Mutating a minibinder against a restriction endonuclease domain

The target is a restriction endonuclease domain-containing protein from Pseudomonadota.

Target sequence: MFQLEVKRWLMEYRFPPSDGWNLTVDVDAMERANGGRHTAGKKEVAAVAEAALRSAGAHIVAHPVHGRADMVATKPGAPTFVIEVEGDSSRQKEQAMYSALGQLILSMGSADENIKYLLAVPDSKEWERQLLKIPARVKLQLGLEALLVSERGIRLV

Starting binder sequence: DEEEFFERFLRFLVREFRRGPSEPSLRAFERAYRIFARRLPDRRGRRRRYRRAYERMRRRLAA

Computed backbone of the complex, before any changes:
């Protein structure tokens, strides 16, 4: 499951705009498979996912405050969710996980904000194994949720 | 356990800094250290080792 697909399904199951979520989604050229070498069929799959995001009402733009984040979700009466998303690639999953955590840590420390942090990855045994390495106490201290995402749903780790 | 996770994560952040030194990568290391290391036992001089690593990285950014 590519990164942009993870963003789509996370929106649909956790942050649907139809349920009052204001969602920004940062999408880059690599996710769109624009230019360069890409896995066969990635461009078509990415286009479907981006169209689903737009059709549901997500804003395809970098967040003005949390621009490093892949997604930012807000709703009246809820905390702000700052979200890092990883998809399947040639990169080792442990290294991708630590990189995403590093990005989330850079977002931390905003004063006077009710913020929760999310790490969202494809629902696979390999990704689950990596997320299980994050101790529950560490997730609590960070205000972090770790999610496994598929076209059939999401699972909290 | 929590100690092993923290050690691996900080080592990853040091490696990332060495591959591409930058202020954001140094700050990520600093924040990760502040969140985690103060709440764990100081086994075999762990706090001193990471403080020294931070100082070396900071000096490398200062031209």
């Amino acid at each position: 499951m590519f990164q942009l697909e993870v963003k789509r399904w996370l929106m649909e199951y956790r942050f649907p705009p139809s349920d009052g979520w204001n969602l920004t989604v940062d999408v880059d050229a690599m996710e769109r498979a624009n230019g360069g070498r890409h896995t066969a069929g990635k461009k078509e799959v990415a286009a479907v996912a981006e169209a689903a995001l737009r059709s549901a009402g997500a804003h395809i733009v970098a967040h003005p405050v949390h621009g490093r984040a892949d997604m930012v979700a807000t709703k009246p009466g809820a905390p702000t969710f700052v979200i890092e998303v990883e998809g399947d690639s040639s990169r080792q999953k442990e290294q991708a996980m630590y990189s995403a955590l590093g990005q989330l840590i850079l977002s931390m420390g905003s004063a006077d904000e009710n913020i929760k942090y999310l790490l969202a990855v494809p629902d696979s045994k390999e990704w689950e194994r990596q997320l299980l390495k994050i101790p529950a106490r560490v997730k609590l201290q960070l205000g972090l949720e770790a999610l496994l995402v598929s076209e059939r749903g999401i699972r909290l780790v | 356990d929590e100690e092993e996770f923290f050690e691996r994560f900080l080592r990853f952040l040091v490696r990332e800094f060495r591959r591409g030194p930058s202020e954001p990568s140094l700050r990520a290391f600093e924040r990760a250290y502040r969140i985690f290391a103060r709440r764990l036992p100081d086994r075999r001089g762990r706090r001193r080792r990471y403080r020294r690593a931070y100082e070396r990285m900071r000096r490398r950014l200062a031209a």

Every structure and outcome described here is a computed prediction, and none has been measured.

Step 1. Q: What does F5I do to the binder's predicted affinity for the target? A: It lowers it sharply. In helix 1 of the starting binder, F5 rests against a nonpolar patch made of target L101, I134, P135 and V138. With isoleucine there, the binder cannot be placed reliably. Isoleucine is also hydrophobic, so the patch probably needs the reach or flat shape of the ring. The starting design remains the running best.

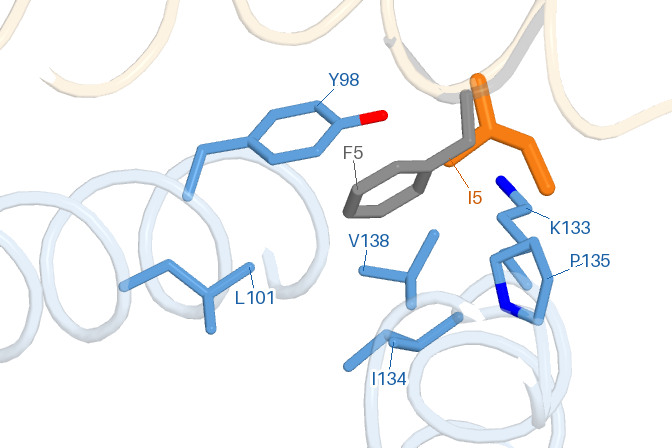
F5I, with the variant laid onto the earlier design's pose, showing the old side chain in gray, the new one in orange and target Y98, L101, K133, I134, P135 and V138 in blue. These views use one predicted model apiece and draw its polar contacts as dashes; the text counts only contacts that most of the models share.

Step 2. Q: How does predicted affinity change with F5H and R39Q together? A: It falls. Binder F5 gives way to a smaller, more polar ring, while binder R39, which lies against target Q141 from helix 2, loses its charge. No dependable pose emerges, so the new contacts are unknown. Histidine may suit the nonpolar patch poorly, but the two effects cannot be separated. Neither mutation is kept.

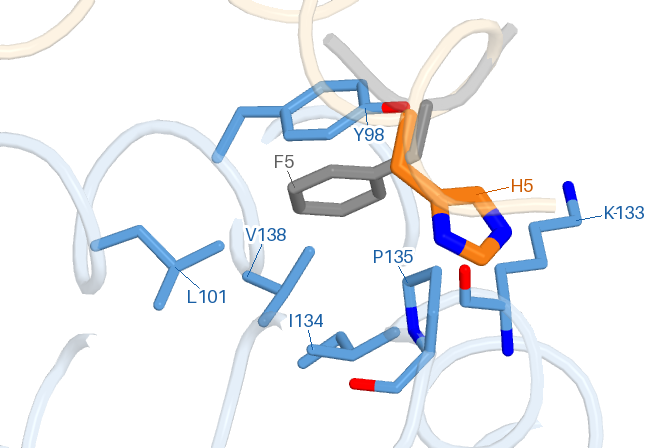
F5H laid onto the earlier design's pose, near target L101, I134, P135 and V138.

Step 3. Q: Is predicted binding up, down or flat after E2D? A: Up. In helix 1, binder E2 leans on target R137 and V138. The shorter D2 instead meets target P135 and forms a salt bridge with R137, so it seems to hold the same negative charge in a better place. Elsewhere, binder R8 gains contact with target Y98, and binder R15 hydrogen bonds to target Q95. E2D enters the running best.

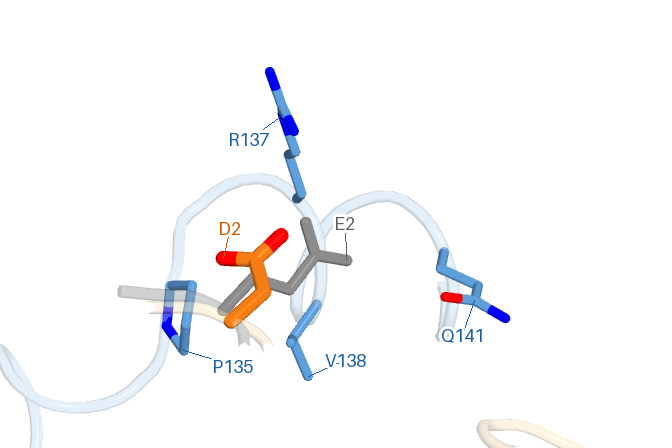
E2D beside target P135, R137, V138 and Q141.

Step 4. Q: Is the variant with F12I and F36Y a gain or a loss for predicted binding? A: Seemingly a large loss. Binder F12 in helix 1 covers target Q95, Y98 and S99, and binder F36 in helix 2 touches target V138. The variant has no trustworthy pose. Removing the ring at position 12 or adding a hydroxyl near a nonpolar surface at position 36 could each be costly, and this step cannot tell them apart. Both are dropped.

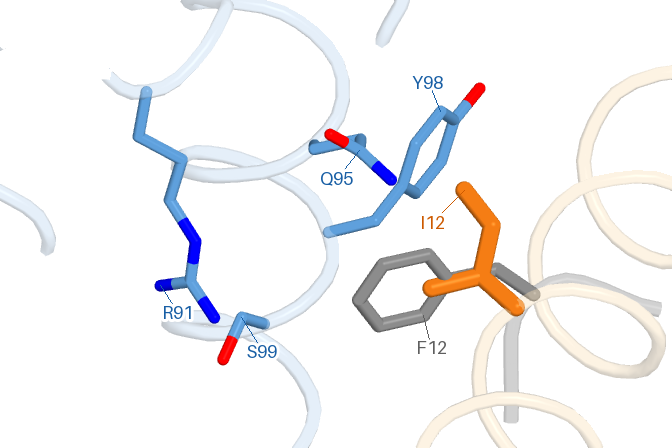
F12I beside target R91, Q95, Y98 and S99.

Step 5. Q: Could I35A alter the strength of the predicted interaction? A: Yes, it likely weakens it greatly. In the running best, I35 of helix 2 sits against target I105 and L142 and makes a backbone hydrogen bond to target Q141. The alanine variant does not settle convincingly on the target. A lone methyl group probably leaves too much space between those hydrophobic side chains, and I35 stays.

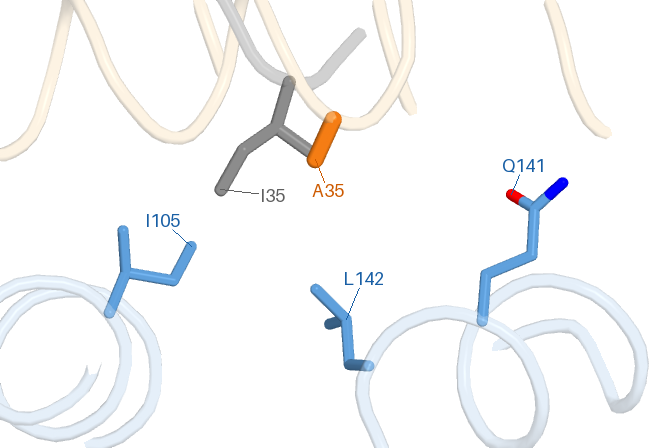
I35A beside target I105, Q141 and L142.

Step 6. Q: In the computational model, do P24E and R39L tighten or loosen the complex? A: They tighten it. Both lie in helix 2. Binder P24 already touches target R68, and E24 keeps that contact, adds a salt bridge to it and reaches target L106. Binder R39 sits close to the like charge of target R137, whereas L39 makes a backbone hydrogen bond to R137 and lies against target V138. Meanwhile, binder F5 loses touch with V138. Pairing opposite charges and relieving repulsion could both help, though neither is tested alone. Both mutations join E2D in the running best.

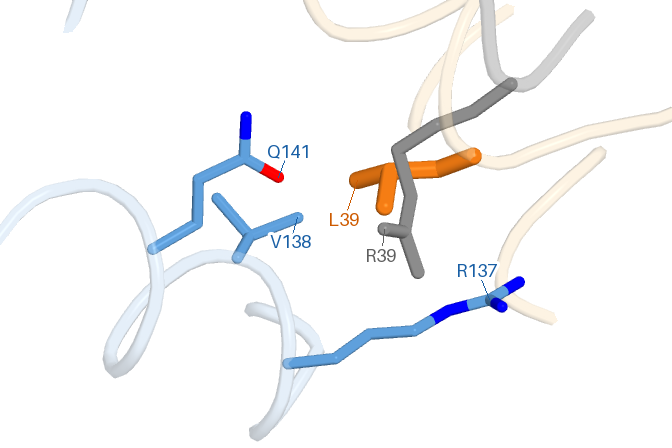
R39L beside target R137, V138 and Q141.

Step 7. Q: What does L13Y do to predicted affinity? A: It lowers it. Binder L13 in helix 1 has no lasting contact with the target. Y13 reaches target G102 and hydrogen bonds to the backbone of target Y98 and S99, while binder E24 gains a hydrogen bond to target Q103. These added contacts do not explain the decline, although burying a bulky, polar-tipped ring may cost more than they return. The mutation is discarded.

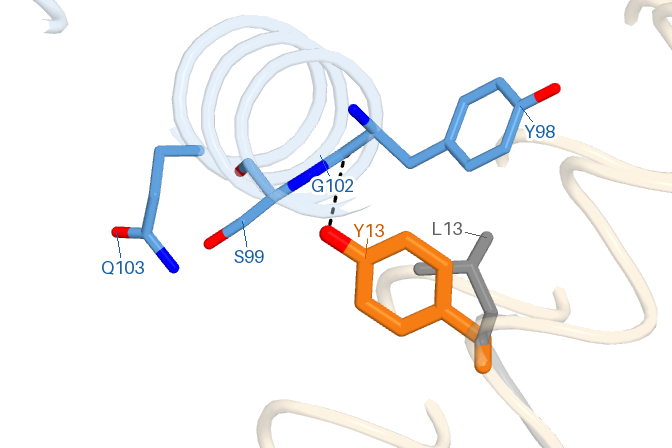
L13Y beside target Y98, S99, G102 and Q103.

Step 8. Q: What change in predicted affinity follows R8I with L40D? A: It falls steeply. Binder R8 in helix 1 forms a salt bridge with target E94 and lies along target Y98, and I8 keeps only the Y98 contact. Binder L40, in a loop, grazes target R137, while D40 finds no regular partner. Binder F5 also trades target K133 for V138, and binder F12 leaves target Q95. The missing salt bridge is a plausible cause, but L40D may share the blame. Neither is carried forward.

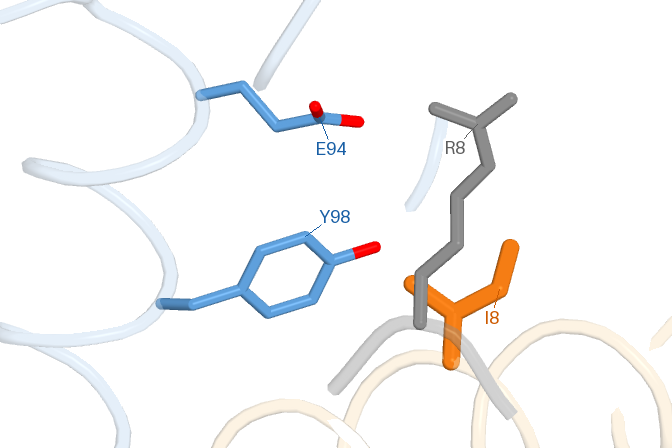
R8I beside target E94 and Y98.

Step 9. Q: Up, down or flat: where does predicted binding go after F5A? A: Far down. By now binder F5 nestles among target Y98, L101, K133, I134 and P135. Alanine removes the whole ring, and the model finds no reliable arrangement for the complex. Together with F5I, this suggests that the site needs a large, flat side chain and that nonpolar character alone is insufficient. F5 is retained.

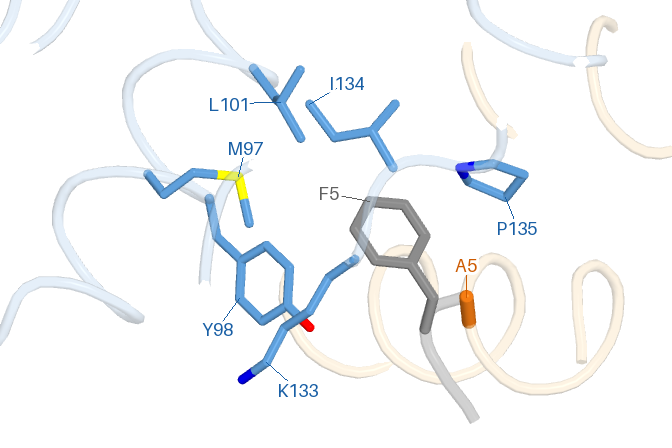
F5A among target M97, Y98, L101, K133, I134 and P135.

Step 10. Q: Would you call A32W a gain or a loss for predicted binding? A: Seemingly a gain. Binder A32 in helix 2 only brushes target I105. W32 spreads across target L101, I105, V138 and L142 and hydrogen bonds to the backbone of L101. Tryptophan appears to fill unused hydrophobic space while offering its ring NH as a donor. Binder A28 also gains contact with target G102. In exchange, binder F9 leaves target I105, binder E24 leaves target L106, and binder R31 loses its hydrogen bond to the L106 backbone. A32W is added to the running best.

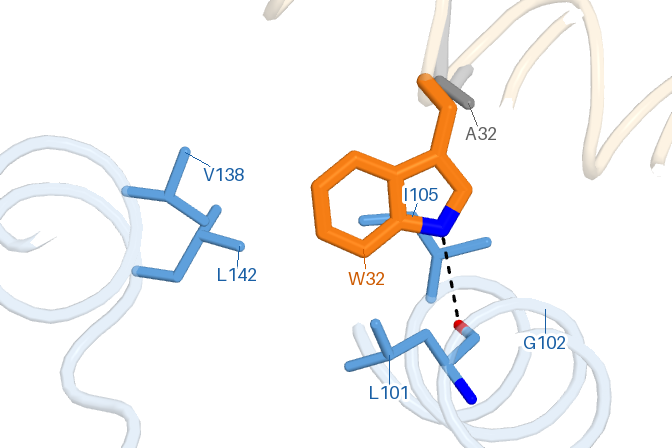
A32W among target L101, G102, I105, V138 and L142.

Step 11. Q: Could F12Q change how strongly the binder is predicted to hold the target? A: Yes, it likely weakens the hold a great deal. Binder F12 lies across target Q95, Y98 and S99, but Q12 hardly reaches Y98. Binder F9 picks up target G102 and I105, yet binder E24, R27 and A28 lose their packing against target R68, L106 and G102, respectively. A flexible amide seems a poor substitute for a broad ring that may help seat both helices. The running best keeps F12.

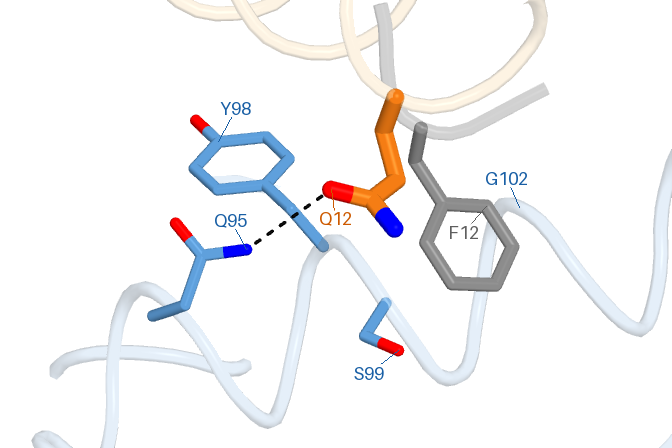
F12Q, with the old binder laid onto the new pose, near target Q95, Y98, S99 and G102.

Step 12. Q: With W32 now in the binder, does L13Y tighten or loosen the modelled complex? A: It loosens it. Here binder L13 just skims target G102. Y13 presses against target Y98 and G102 and hydrogen bonds to their backbone, and binder I35 gains contact with target I105. As in step 7, the extra contacts bring no predicted benefit, perhaps because tyrosine is too large to sit comfortably so near the target's backbone. L13 stays.

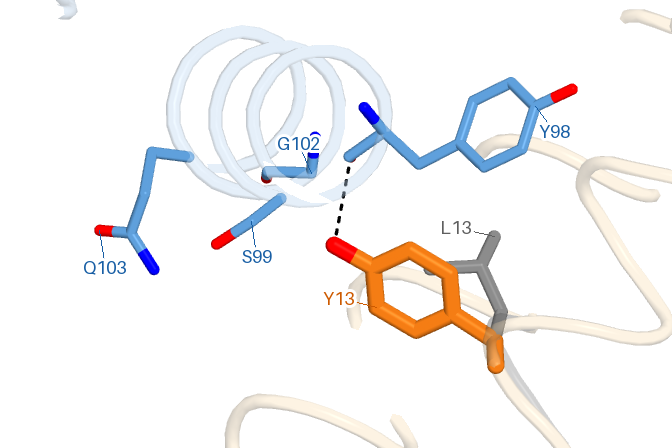
L13Y near target Y98, S99, G102 and Q103.

Step 13. Q: What does F6L do to the binder's expected affinity? A: It lowers it. Binder F6 in helix 1 rests on target V138, which L6 scarcely touches, and binder R8 loses its contact with target Y98. Leucine preserves the hydrophobic character but apparently lacks the reach to cover this part of the surface. The mutation is not kept.

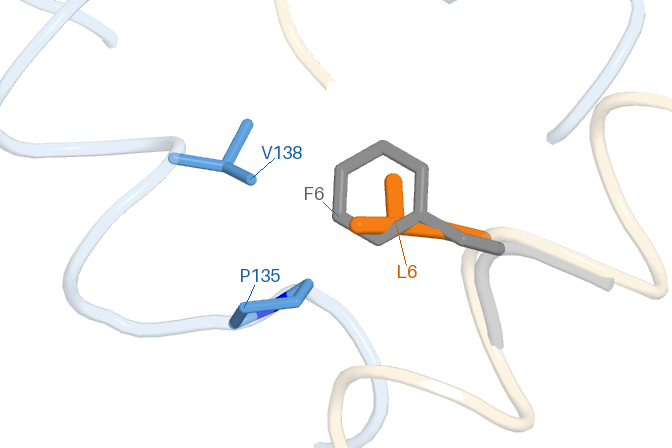
F6L beside target P135 and V138.

Step 14. Q: How does predicted affinity respond to R59A? A: It holds steady. Binder position 59 is in helix 3, and neither arginine nor alanine there makes a persistent contact with the target. That probably explains why removing a long, charged side chain matters so little. The running best is unchanged.

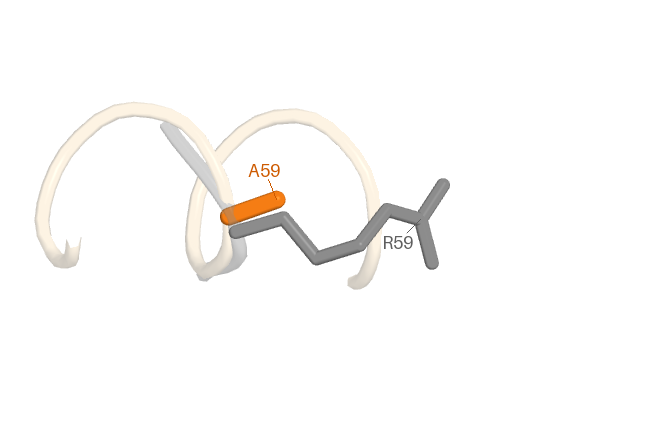
R59A, with no target residue close enough to be drawn.

Step 15. Q: After R27I, is predicted binding up, down or flat? A: Flat. Binder R27 in helix 2 lies against target L106, and I27 does the same. The contact probably relies on the hydrocarbon stretch of arginine, which isoleucine can replace, with little role for the charge. The running best keeps R27.

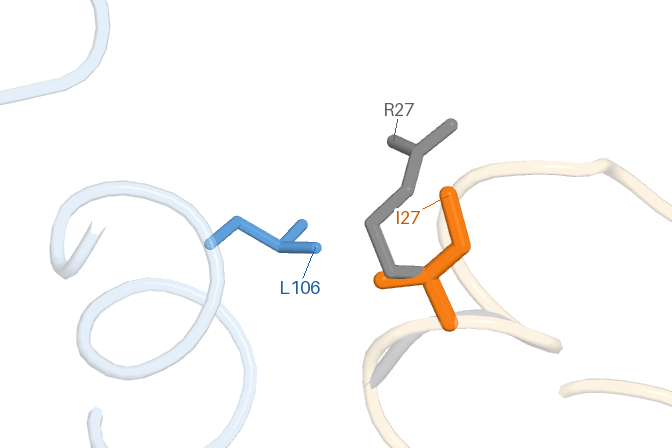
R27I beside target L106.

Step 16. Q: Do F6L and A28I together amount to a gain or a loss for predicted binding? A: Seemingly a heavy loss. Binder F6 rests on target V138, while L6 only grazes it and target P135. In helix 2, binder A28 meets target G102 and L106, and I28 adds target I105. Binder E24 shifts its packing from target R68 to L106, and binder R8 leaves target Y98. Since F6L alone does less harm, A28I probably adds to the damage, perhaps by wedging a branched side chain where the helices approach closely. Both mutations are dropped.

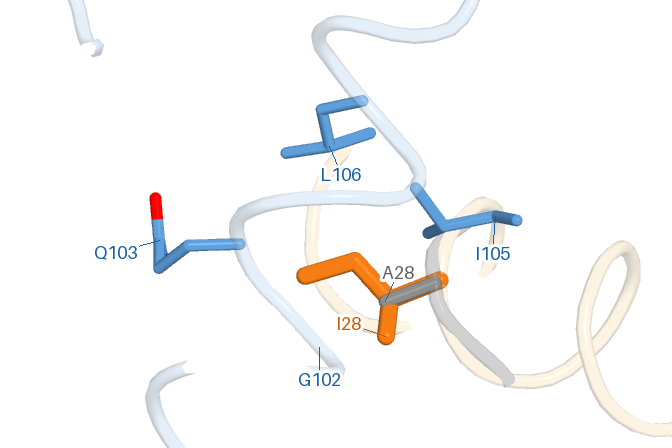
A28I beside target G102, Q103, I105 and L106.

Step 17. Q: Could I35L alter the strength of the predicted interaction? A: Unlikely; it should stay similar. Binder I35 now contacts target L142, and L35 touches both L142 and its neighbor Q141. Set beside the large predicted loss with alanine in an earlier design, this suggests that hydrophobic bulk matters more here than the exact branching. I35 remains in the running best.

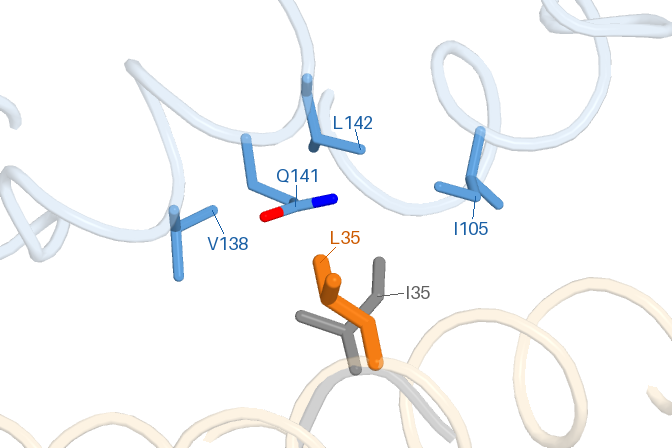
I35L near target I105, V138, Q141 and L142.

Step 18. Q: In the model, does R38L tighten or loosen the complex? A: It loosens it considerably. Binder R38 in helix 2 makes only glancing contact with target Q141, as does L38, so the contacts do not account for the result. Arginine might support the binder's own fold or its charge balance, but that is conjecture. R38 is retained.

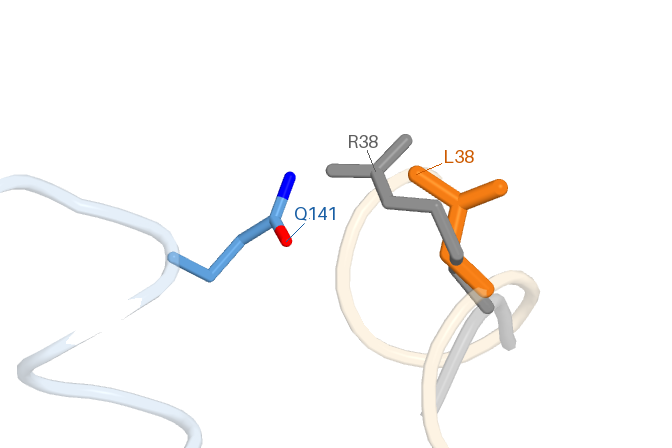
R38L beside target Q141.

Step 19. Q: What does F12W do to predicted affinity? A: Nothing meaningful; it holds steady. Binder W12 keeps the contacts that F12 makes with target Y98 and S99 but gives up target Q95. Binder F5 and R8 also lose touch with Y98, and binder A28 with target G102. Unlike glutamine, tryptophan preserves a broad aromatic face, which may offset those losses. The mutation is not carried forward.

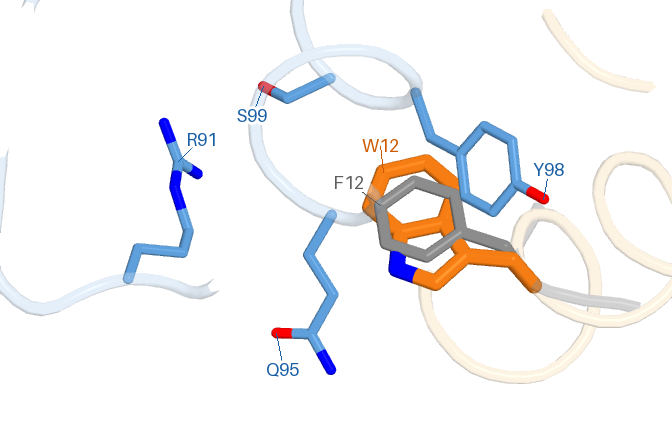
F12W beside target R91, Q95, Y98 and S99.

The overall best is the design from step 10, carrying E2D, P24E, A32W and R39L. It is predicted to bind far better than the starting design, and its interface is modelled with confidence.

Final binder sequence: DDEEFFERFLRFLVREFRRGPSEESLRAFERWYRIFARLLPDRRGRRRRYRRAYERMRRRLAA

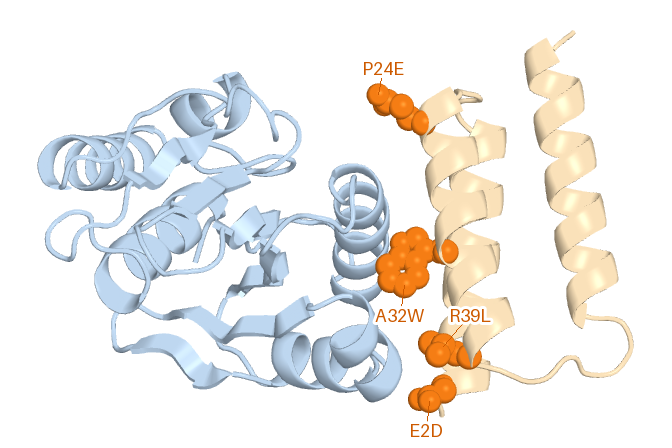
The whole final complex, with the target in pale blue, the binder in pale orange and the side chains that differ from the start as orange spheres.

For this target, the predictions favor an aromatic center presented by binder helices 1 and 2. They favor phenylalanine at binder position 5 against target L101, I134 and P135, phenylalanine at 6 against target V138, and phenylalanine or tryptophan at 12 over target Y98. On helix 2, they favor tryptophan at 32 to span target L101, I105, V138 and L142, with isoleucine or leucine at 35 alongside. Binder F9 and R31 also contact the target, though no step tests them.

Around that center, the predictions favor complementary charges, most clearly binder D2 with target R137. Binder R8 with target E94, binder E24 with target R68, and an uncharged binder L39 near target R137 fit the same picture, but their support comes only from paired mutations. Binder position 27 tolerates isoleucine, and position 59 tolerates alanine.

The predictions argue against replacing the binder's rings at 5, 6 and 12 with smaller side chains, trimming 35 to alanine, or placing tyrosine at 13, leucine at 38 and probably isoleucine at 28. They appear to reward added bulk where there is hydrophobic space to fill, and extra contacts alone do not guarantee better predicted binding.